# Fitting a minibinder to a DJ-1/PfpI domain protein

A surface that mixes acidic side chains, exposed backbone and small nonpolar patches poses an awkward chemical problem: a binder must replace the water it strips from polar groups while also fitting against the carbon between them. The site considered here, on a DJ-1/PfpI domain-containing protein from a Thorarchaeota archaeon, is such a surface. All structures and binding outcomes below are predicted by computation, and none is measured.

Target sequence: MKSYVFLYDKFADFEIAPLLLFLREKTEIVTFSFERGIQKSEEQLKIVVDKALNEVNPDEIDLLIIPGGDPEPYKEHRDLHNLLKIIHQRGTIIAAICGGPGFLAHAGLLKGLRIAHGYAPEDAHRVFCDSIITDEDVVIEGNIITARGQAFAEFAVTVYQELGFFSNEQEALDTLDWLKNKR

Starting binder, 70 residues: MSAVEEVASQFDLASLDDAEIEELVSLVLEVAPDRAENRGLLHIVNESDLAPETARKIRRAYHRQLAAQR

Computed backbone of the complex, before any changes:
């Protein structure tokens, strides 16, 4: 199984790190961006990208992860919109955190859905005008999972759970407690 | 008319119990070992008017059984 991670300029690496920690045991982690090369995270880490956008085969994607950052510079990117639509239509889980849901909104994939996000309130009303903005930390709508940026522990556990990788609900709860240092 | 669609049509997706969900997924992965083809189950689940819990259980079983084939 392969987990694809979309890296873009100044993505928030901390928001996806706990999820990647869990996924490494069950899936191969593949990074992609608009182009091959190096993407710099908001935290200033330099990540070598495995694939360019045009090298991504949707048939190989078992999970798509969209980290936080600022999607607005890319809102008109048609090849990205097309890829997101194909992945969504195939029923592949798409997990987007903080600003990451903005890519899905700009691709028209959040119409009528309940969502969580990390946009400022004034920007959220514009970007997610066709969605039902919730106060929930993590929201599941079909094969789309959205989360608030500060809920990165809950996001990691929820995505791993939705892939069926916990044996039971108690294991998921224990794992969340471990991430939060609650024993 | 895919092999995945034929297998899925043999089940009443709205009324599956947990054992039937495991059986459905196991049969799909057997008749369609190629990931591009067996992913058709996820598309069927998305296009079906299923209870959210049933849809989530099928997706969880699919990914779990797929991961176990390594």
């Amino acid at each position: 199984m392969k987990s694809y991670v979309f890296l873009y300029d100044k993505f928030a690496d901390f928001e996806i790190a706990p999820l990647l920690l869990f996924l490494r045991e069950k899936t191969e982690i593949v990074t992609f961006s608009f182009e091959r090369g190096i993407q710099k995270s908001e935290e200033q880490l330099k990540i070598v990208v495995d694939k360019a956008l045009n090298e991504v085969n949707p048939d190989e994607i078992d999970l798509l992860i969209i980290p936080g950052g600022d999607p607005e510079p890319y809102k008109e990117h048609r090849d990205l919109h097309n890829l997101l639509k194909i992945i969504h239509q195939r029923g592949t889980i798409i997990a987007a955190i903080c600003g990451g849901p903005g890519f899905l909104a700009h691709a028209g994939l959040l119409k009528g859905l309940r969502i969580a996000h990390g946009y400022a309130p004034e920007d959220a009303h514009r970007v997610f005008c066709d969605s039902i903005i919730t106060d929930e930390d993590v929201v599941i709508e079909g094969n789309i999972i959205t989360a608030r940026g500060q809920a990165f522990a809950e996001f990691a556990v929820t995505v791993y759970q939705e892939l069926g990788f916990f044996s039971n609900e108690q294991e998921a709860l224990d794992t969340l407690d471990w991430l939060k240092n609650k024993r | 008319m895919s092999a995945v669609e034929e297998v899925a049509s043999q089940f009443d997706l709205a009324s599956l119990d947990d054992a039937e969900i495991e059986e459905l997924v196991s049969l799909v992965l057997e008749v369609a070992p190629d990931r591009a083809e067996n992913r058709g189950l996820l598309h069927i689940v998305n296009e079906s008017d299923l209870a959210p819990e049933t849809a989530r259980k099928i997706r969880r079983a699919y990914h779990r059984q797929l991961a176990a084939q390594r």

The binder's helix 3 lies by the target's D62 and Q89–G91, while helix 4 reaches the target's M1, I93 and Q161–F165. Each design makes one or more swaps in the parent, the best binder so far.

## Around the target's D62 and I93

The first swap is R35N, in helix 3, where the arginine forms a salt bridge with the target's D62. In comparison to the parent, the binder carrying R35N shows a gain in predicted affinity. The asparagine only grazes D62, so the contacts do not explain the gain. This design becomes the parent.

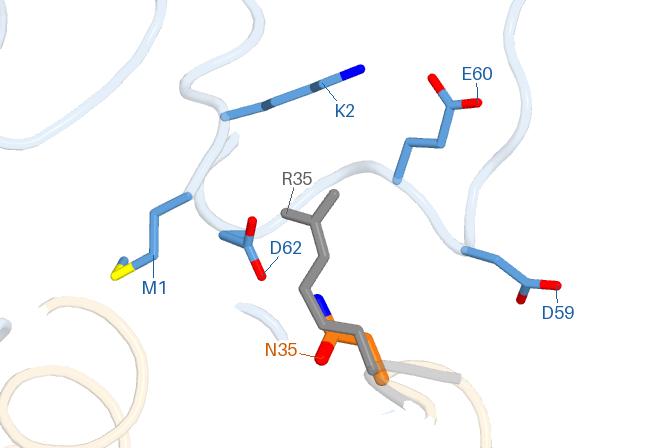
R35N near the target's D59, E60 and D62, with the old side chain gray, the new one orange and target residues blue. Throughout, dashed lines are the polar contacts of just the one model drawn; the discussion ignores those that don't recur across predictions.

H63Y replaces a helix 4 histidine that rests against the target's M1, I93 and L163. This form is predicted to perform worse than the parent. The binder shifts, and the tyrosine lies against the target's G91, I93, N143 and E162, hydrogen bonding to the side chain and backbone of E162. The binder's R60 and R70 also find new partners, but these apparently do not make up for leaving the original position.

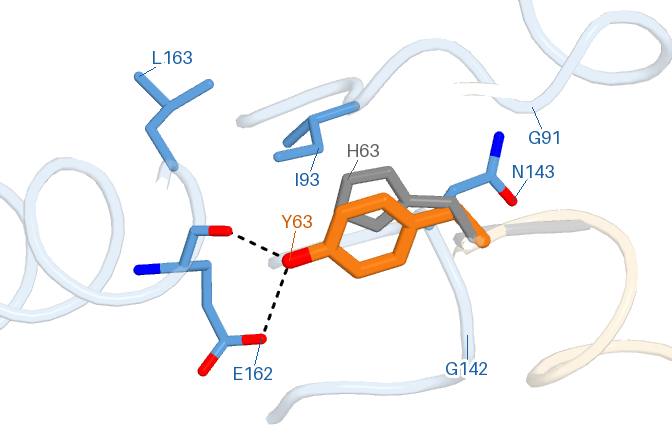
H63Y among the target's G91, I93, N143 and E162, with the old binder laid onto the new pose.

L42K+R59I+R60E alters both helices. The binder's L42 touches the target's G91, and its R59 touches G142. Its R60 lies along the target's Q161, E162 and G164, hydrogen bonds to the Q161 backbone and pairs with E162 and E169. With these swaps, predicted binding appears greatly diminished, and no reliable pose emerges. A glutamate facing acidic residues is a plausible cause, although the three effects cannot be separated.

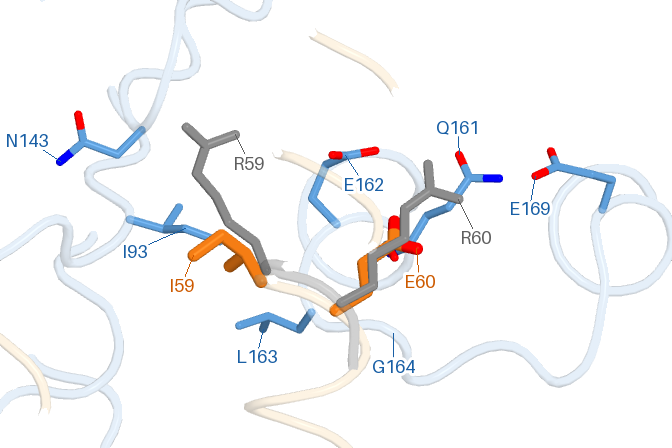
R60E and R59I near the target's I93, N143, E162 and E169, with the variant laid onto the earlier pose.

Consider R39N, which removes a helix 3 arginine that pairs with the target's D62 and hydrogen bonds to the backbone of D59 and I61. It is predicted to hurt binding severely. The binder moves, and N39 bonds to the target's Q161 backbone, across the site. In this parent, the arginine probably helps hold helix 3 in place.

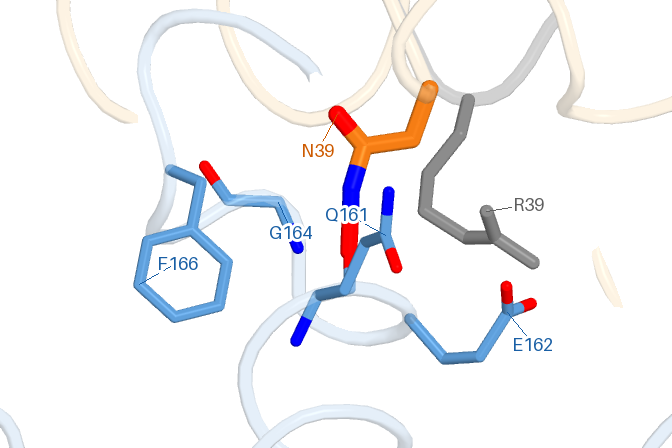
R39N near the target's Q161, E162 and G164, with the old binder laid onto the new pose.

N38S+R39N+H63Y combines two earlier swaps with one at the helix 3 residue N38, which has no steady partner on the target. As before, the binder's R39 holds the target's D59, I61 and D62, and its H63 touches M1, I93 and L163. The combination is expected to make the binder far superior to the parent.

The pose shifts, and Y63 now nestles against the target's M1, D62, I93 and L163, hydrogen bonding to the backbone of D62 and I93. Tyrosine suits such a spot, with a ring for the nonpolar side chains and a hydroxyl for the backbone. The binder's N39 bonds to the target's D62 and touches T92, its N35 also bonds to D62, and its A36 gains a backbone hydrogen bond to R90. S38 still has no steady contact. Since R39N and H63Y each lose ground alone, their effects seem to depend on context. All three swaps are carried forward.

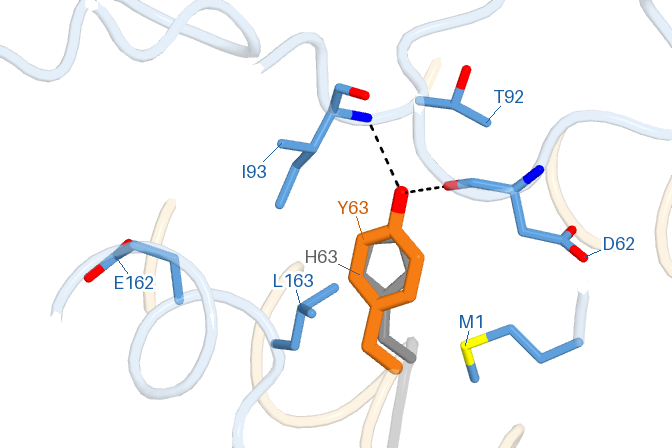
H63Y among the target's M1, D62, I93 and L163.

N39R restores arginine where the asparagine bonds to the target's D62 and touches T92. Compared with the parent, this binder shows essentially no change in predicted affinity. R39 regains its salt bridge and backbone bonds, but sits near the target's like-charged R90, and the binder's A36, L42 and Y63 each give up a contact. These effects may cancel, and the parent keeps N39.

This design also differs from the earlier H63Y design only in having S38, yet fares much better. The serine therefore seems to matter indirectly, perhaps through the shape or placement of helix 3.

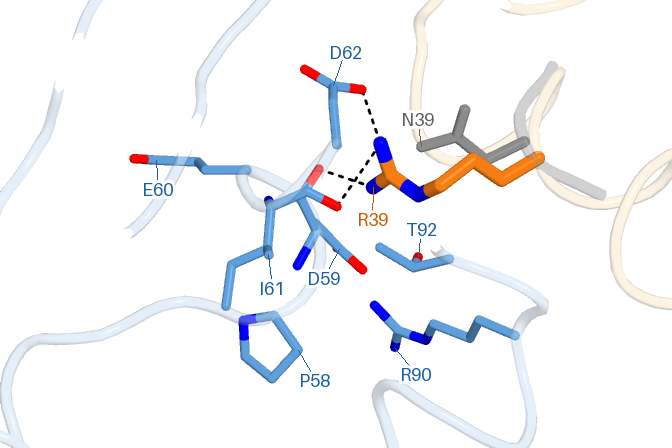
N39R beside the target's D59, I61, D62 and R90.

## Along the target's Q161–F165 stretch

A67Y enlarges a helix 4 alanine that rests on the target's F165. This form is predicted to perform on a par with the parent. The tyrosine retains F165, reaches the target's K26 and bonds to the E25 backbone, while the binder's A36 loses its bond to R90. There seems to be room for a ring at this edge but no net reward, so A67 stays.

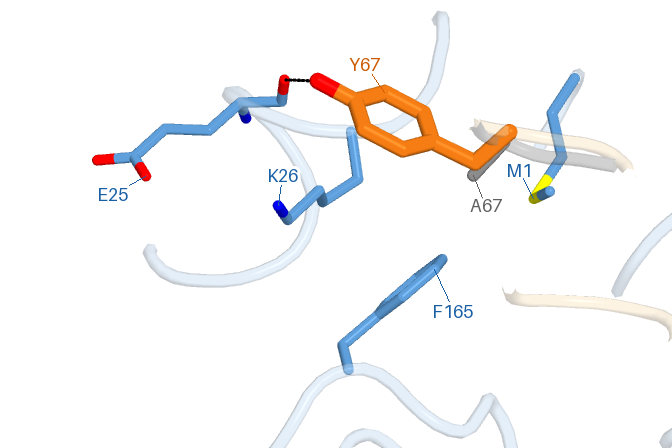
A67Y near the target's E25, K26 and F165.

N35T+R60Q+A67S changes the binder residues that respectively bond to the target's D62, pair with E162 and touch F165. In their presence, modelled binding appears sharply diminished. T35 only brushes the target's D59, D62 and R90, whereas S67 keeps F165. Q60 preserves the bond to the Q161 backbone but cannot form a salt bridge, and the binder's A36 and R64 also lose contacts. Weaker polar anchoring on both helices is a likely cause, though no single swap can be blamed.

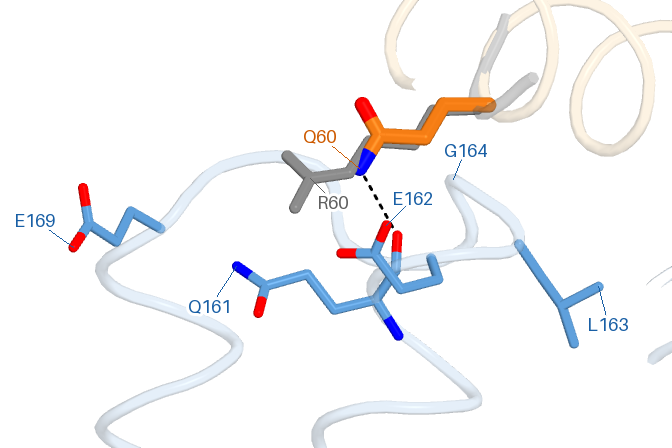
R60Q beside the target's Q161, E162 and G164.

Now take R60E alone, replacing the arginine that lies along the target's Q161, E162 and G164. It is predicted to damage binding badly. The glutamate pairs instead with the target's R90, on the other side of the site, and the binder's N35 and N39 lose their bonds to D62. A carboxylate is repelled by E162 and cannot donate a hydrogen bond to a backbone carbonyl, which probably explains why the original arrangement is lost.

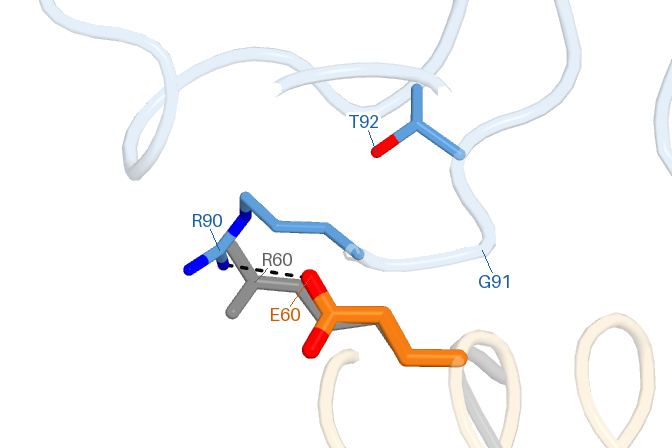
R60E near the target's R90, G91 and T92, with the old binder laid onto the new pose.

N35F+R56Y+R64L puts bulky, uncharged side chains at three polar positions. The binder's N35 bonds to the target's D62, its R56 pairs with E162, and its R64 touches G164 and makes a backbone-to-backbone hydrogen bond with L163. The swaps are expected to leave the binder far inferior to the parent. No dependable pose is found. Removing partners from both D62 and E162 may be responsible, but the individual costs are unknown.

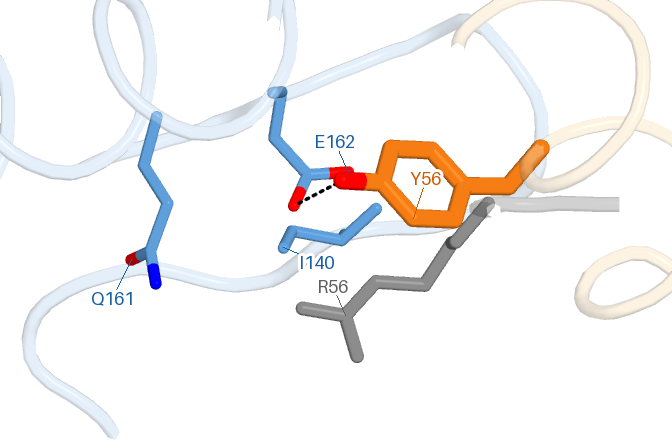
R56Y near the target's I140, Q161 and E162.

R64K changes only the helix 4 residue that meets the target's L163 and G164. Relative to the parent, the binder carrying it shows about the same predicted affinity. Lysine keeps both contacts, as is reasonable for a similarly long side chain and a bond made through the backbone. Elsewhere, the binder's R59 gains contact with the target's G142, and its Y63 loses some with D62. The parent retains R64.

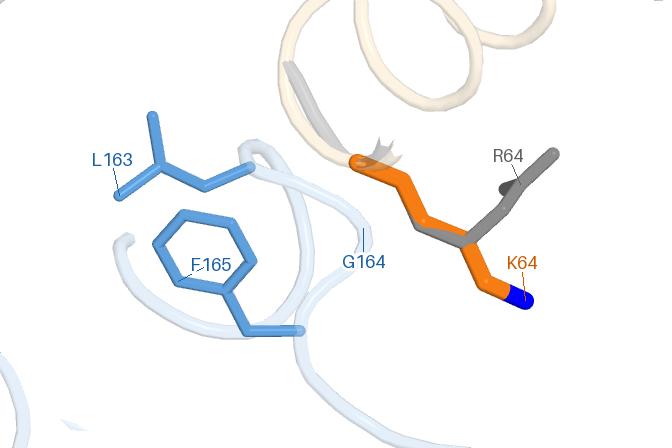
R64K beside the target's L163, G164 and F165.

R60Y places a ring where arginine bonds to the target's Q161 backbone and pairs with E162. This form is predicted to perform far worse than the parent. The binder shifts, and Y60 bonds to the target's D59 backbone instead. Size and a hydrogen bond donor are apparently not enough here without arginine's charge and flexible reach.

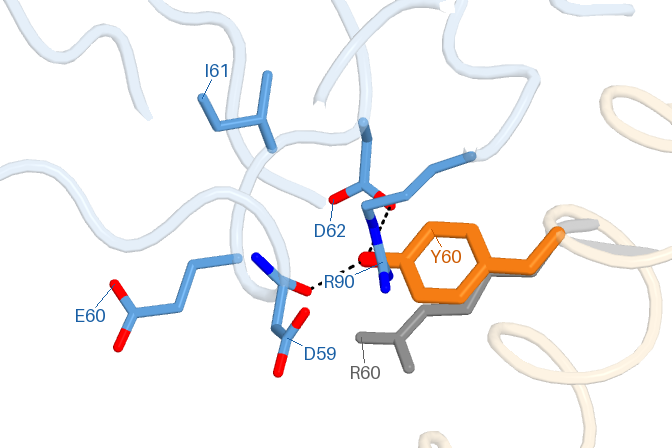
R60Y near the target's D59, I61 and D62, with the old binder laid onto the new pose.

## The binder's position 63 and its neighbours

P52E+R60N+Y63F lies entirely in helix 4. The binder's P52 has no steady partner, its R60 holds the target's Q161 and E162, and its Y63 bonds to the backbone of D62 and I93. With these swaps, predicted binding appears much diminished. The pose changes, neither E52 nor N60 has a lasting contact, and F63 touches only the target's I93. The missing hydroxyl may contribute, but losing R60 could account for the result by itself.

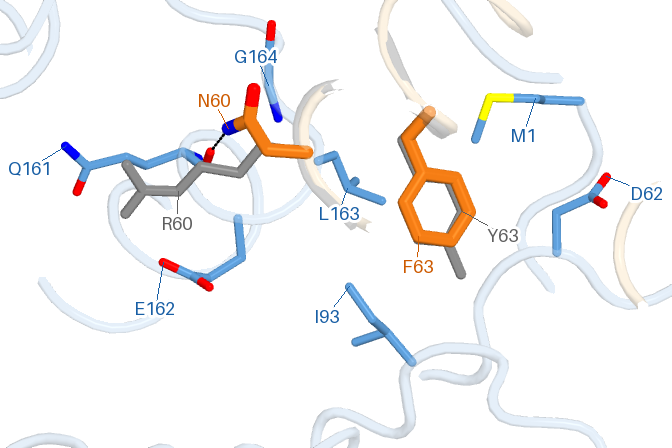
Y63F and R60N near the target's M1, D62, I93, Q161 and E162.

Consider next R60E+Y63Q+R70K. It replaces the arginine paired with the target's E162, the tyrosine set among M1, I93 and L163, and a terminal loop arginine that scarcely reaches M1. The set is predicted to hurt binding greatly, and the model finds no convincing pose. Because R60E is so costly alone, little can be inferred about the other swaps.

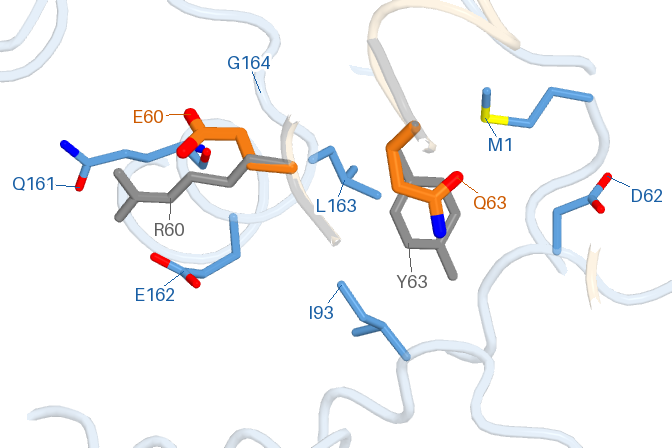
Y63Q and R60E near the target's M1, I93, E162 and L163, with the variant laid onto the earlier pose.

H43N+Y63R+R70Y changes the same tyrosine and terminal arginine, along with a helix 3 histidine that lies against the target's Q89 and R90 and has hydrogen bonds to their backbone. These swaps are expected to make the binder far inferior to the parent. Again no pose is trustworthy, even with R60 retained. Arginine may fit poorly among the target's nonpolar side chains, and asparagine offers less surface than histidine, but neither effect is isolated.

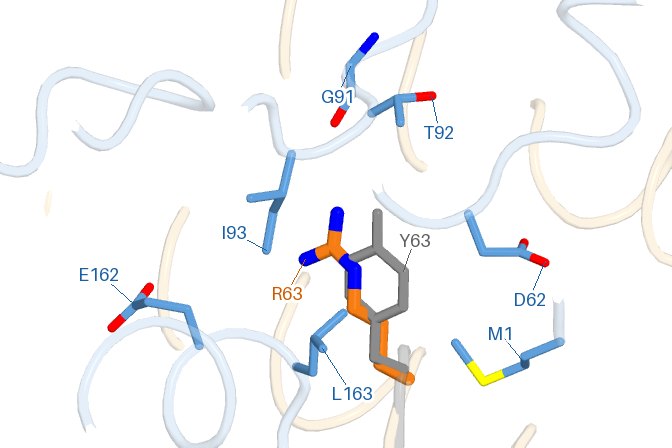
Y63R among the target's M1, D62, I93 and L163.

## The interface as a whole

The best design is R35N+N38S+R39N+H63Y. Its modelled interface is confident, and it is predicted to bind far better than the starting binder.

Its sequence: MSAVEEVASQFDLASLDDAEIEELVSLVLEVAPDNAESNGLLHIVNESDLAPETARKIRRAYYRQLAAQR

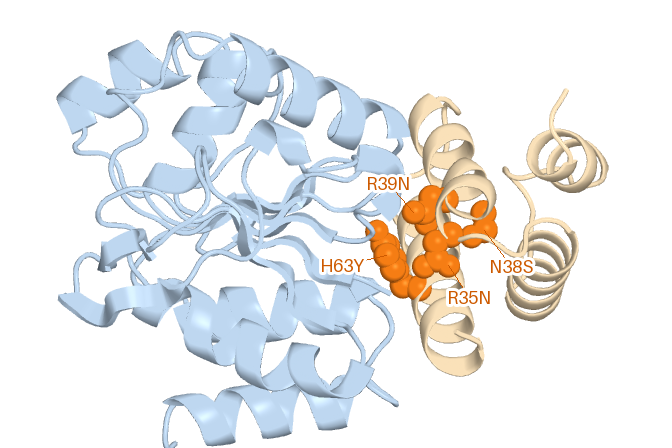
The final complex, with the target pale blue, the binder pale orange and side chains that differ from the start shown as orange spheres.

The predictions most clearly favor arginine at binder position 60, where it meets the target's E162 and Q161 backbone. Every design replacing it fares far worse, including those with glutamate or tyrosine as the only swap. They also favor tyrosine at 63, against the target's M1, I93 and L163, when serine accompanies it at 38. Opposite the target's D62, they favor asparagine at 35 and a hydrogen bond donor at 39, where asparagine and arginine serve equally in the best design's setting.

The binder's H43, against the target's Q89 and R90, and its R56, paired with E162, are sensible to keep, though neither is changed alone. Position 64 accepts lysine and 67 accepts tyrosine, without predicted gain. The models argue against placing negative charge opposite the target's E162, stripping polar partners from both D62 and E162, or assuming that a swap will behave alike in every parent.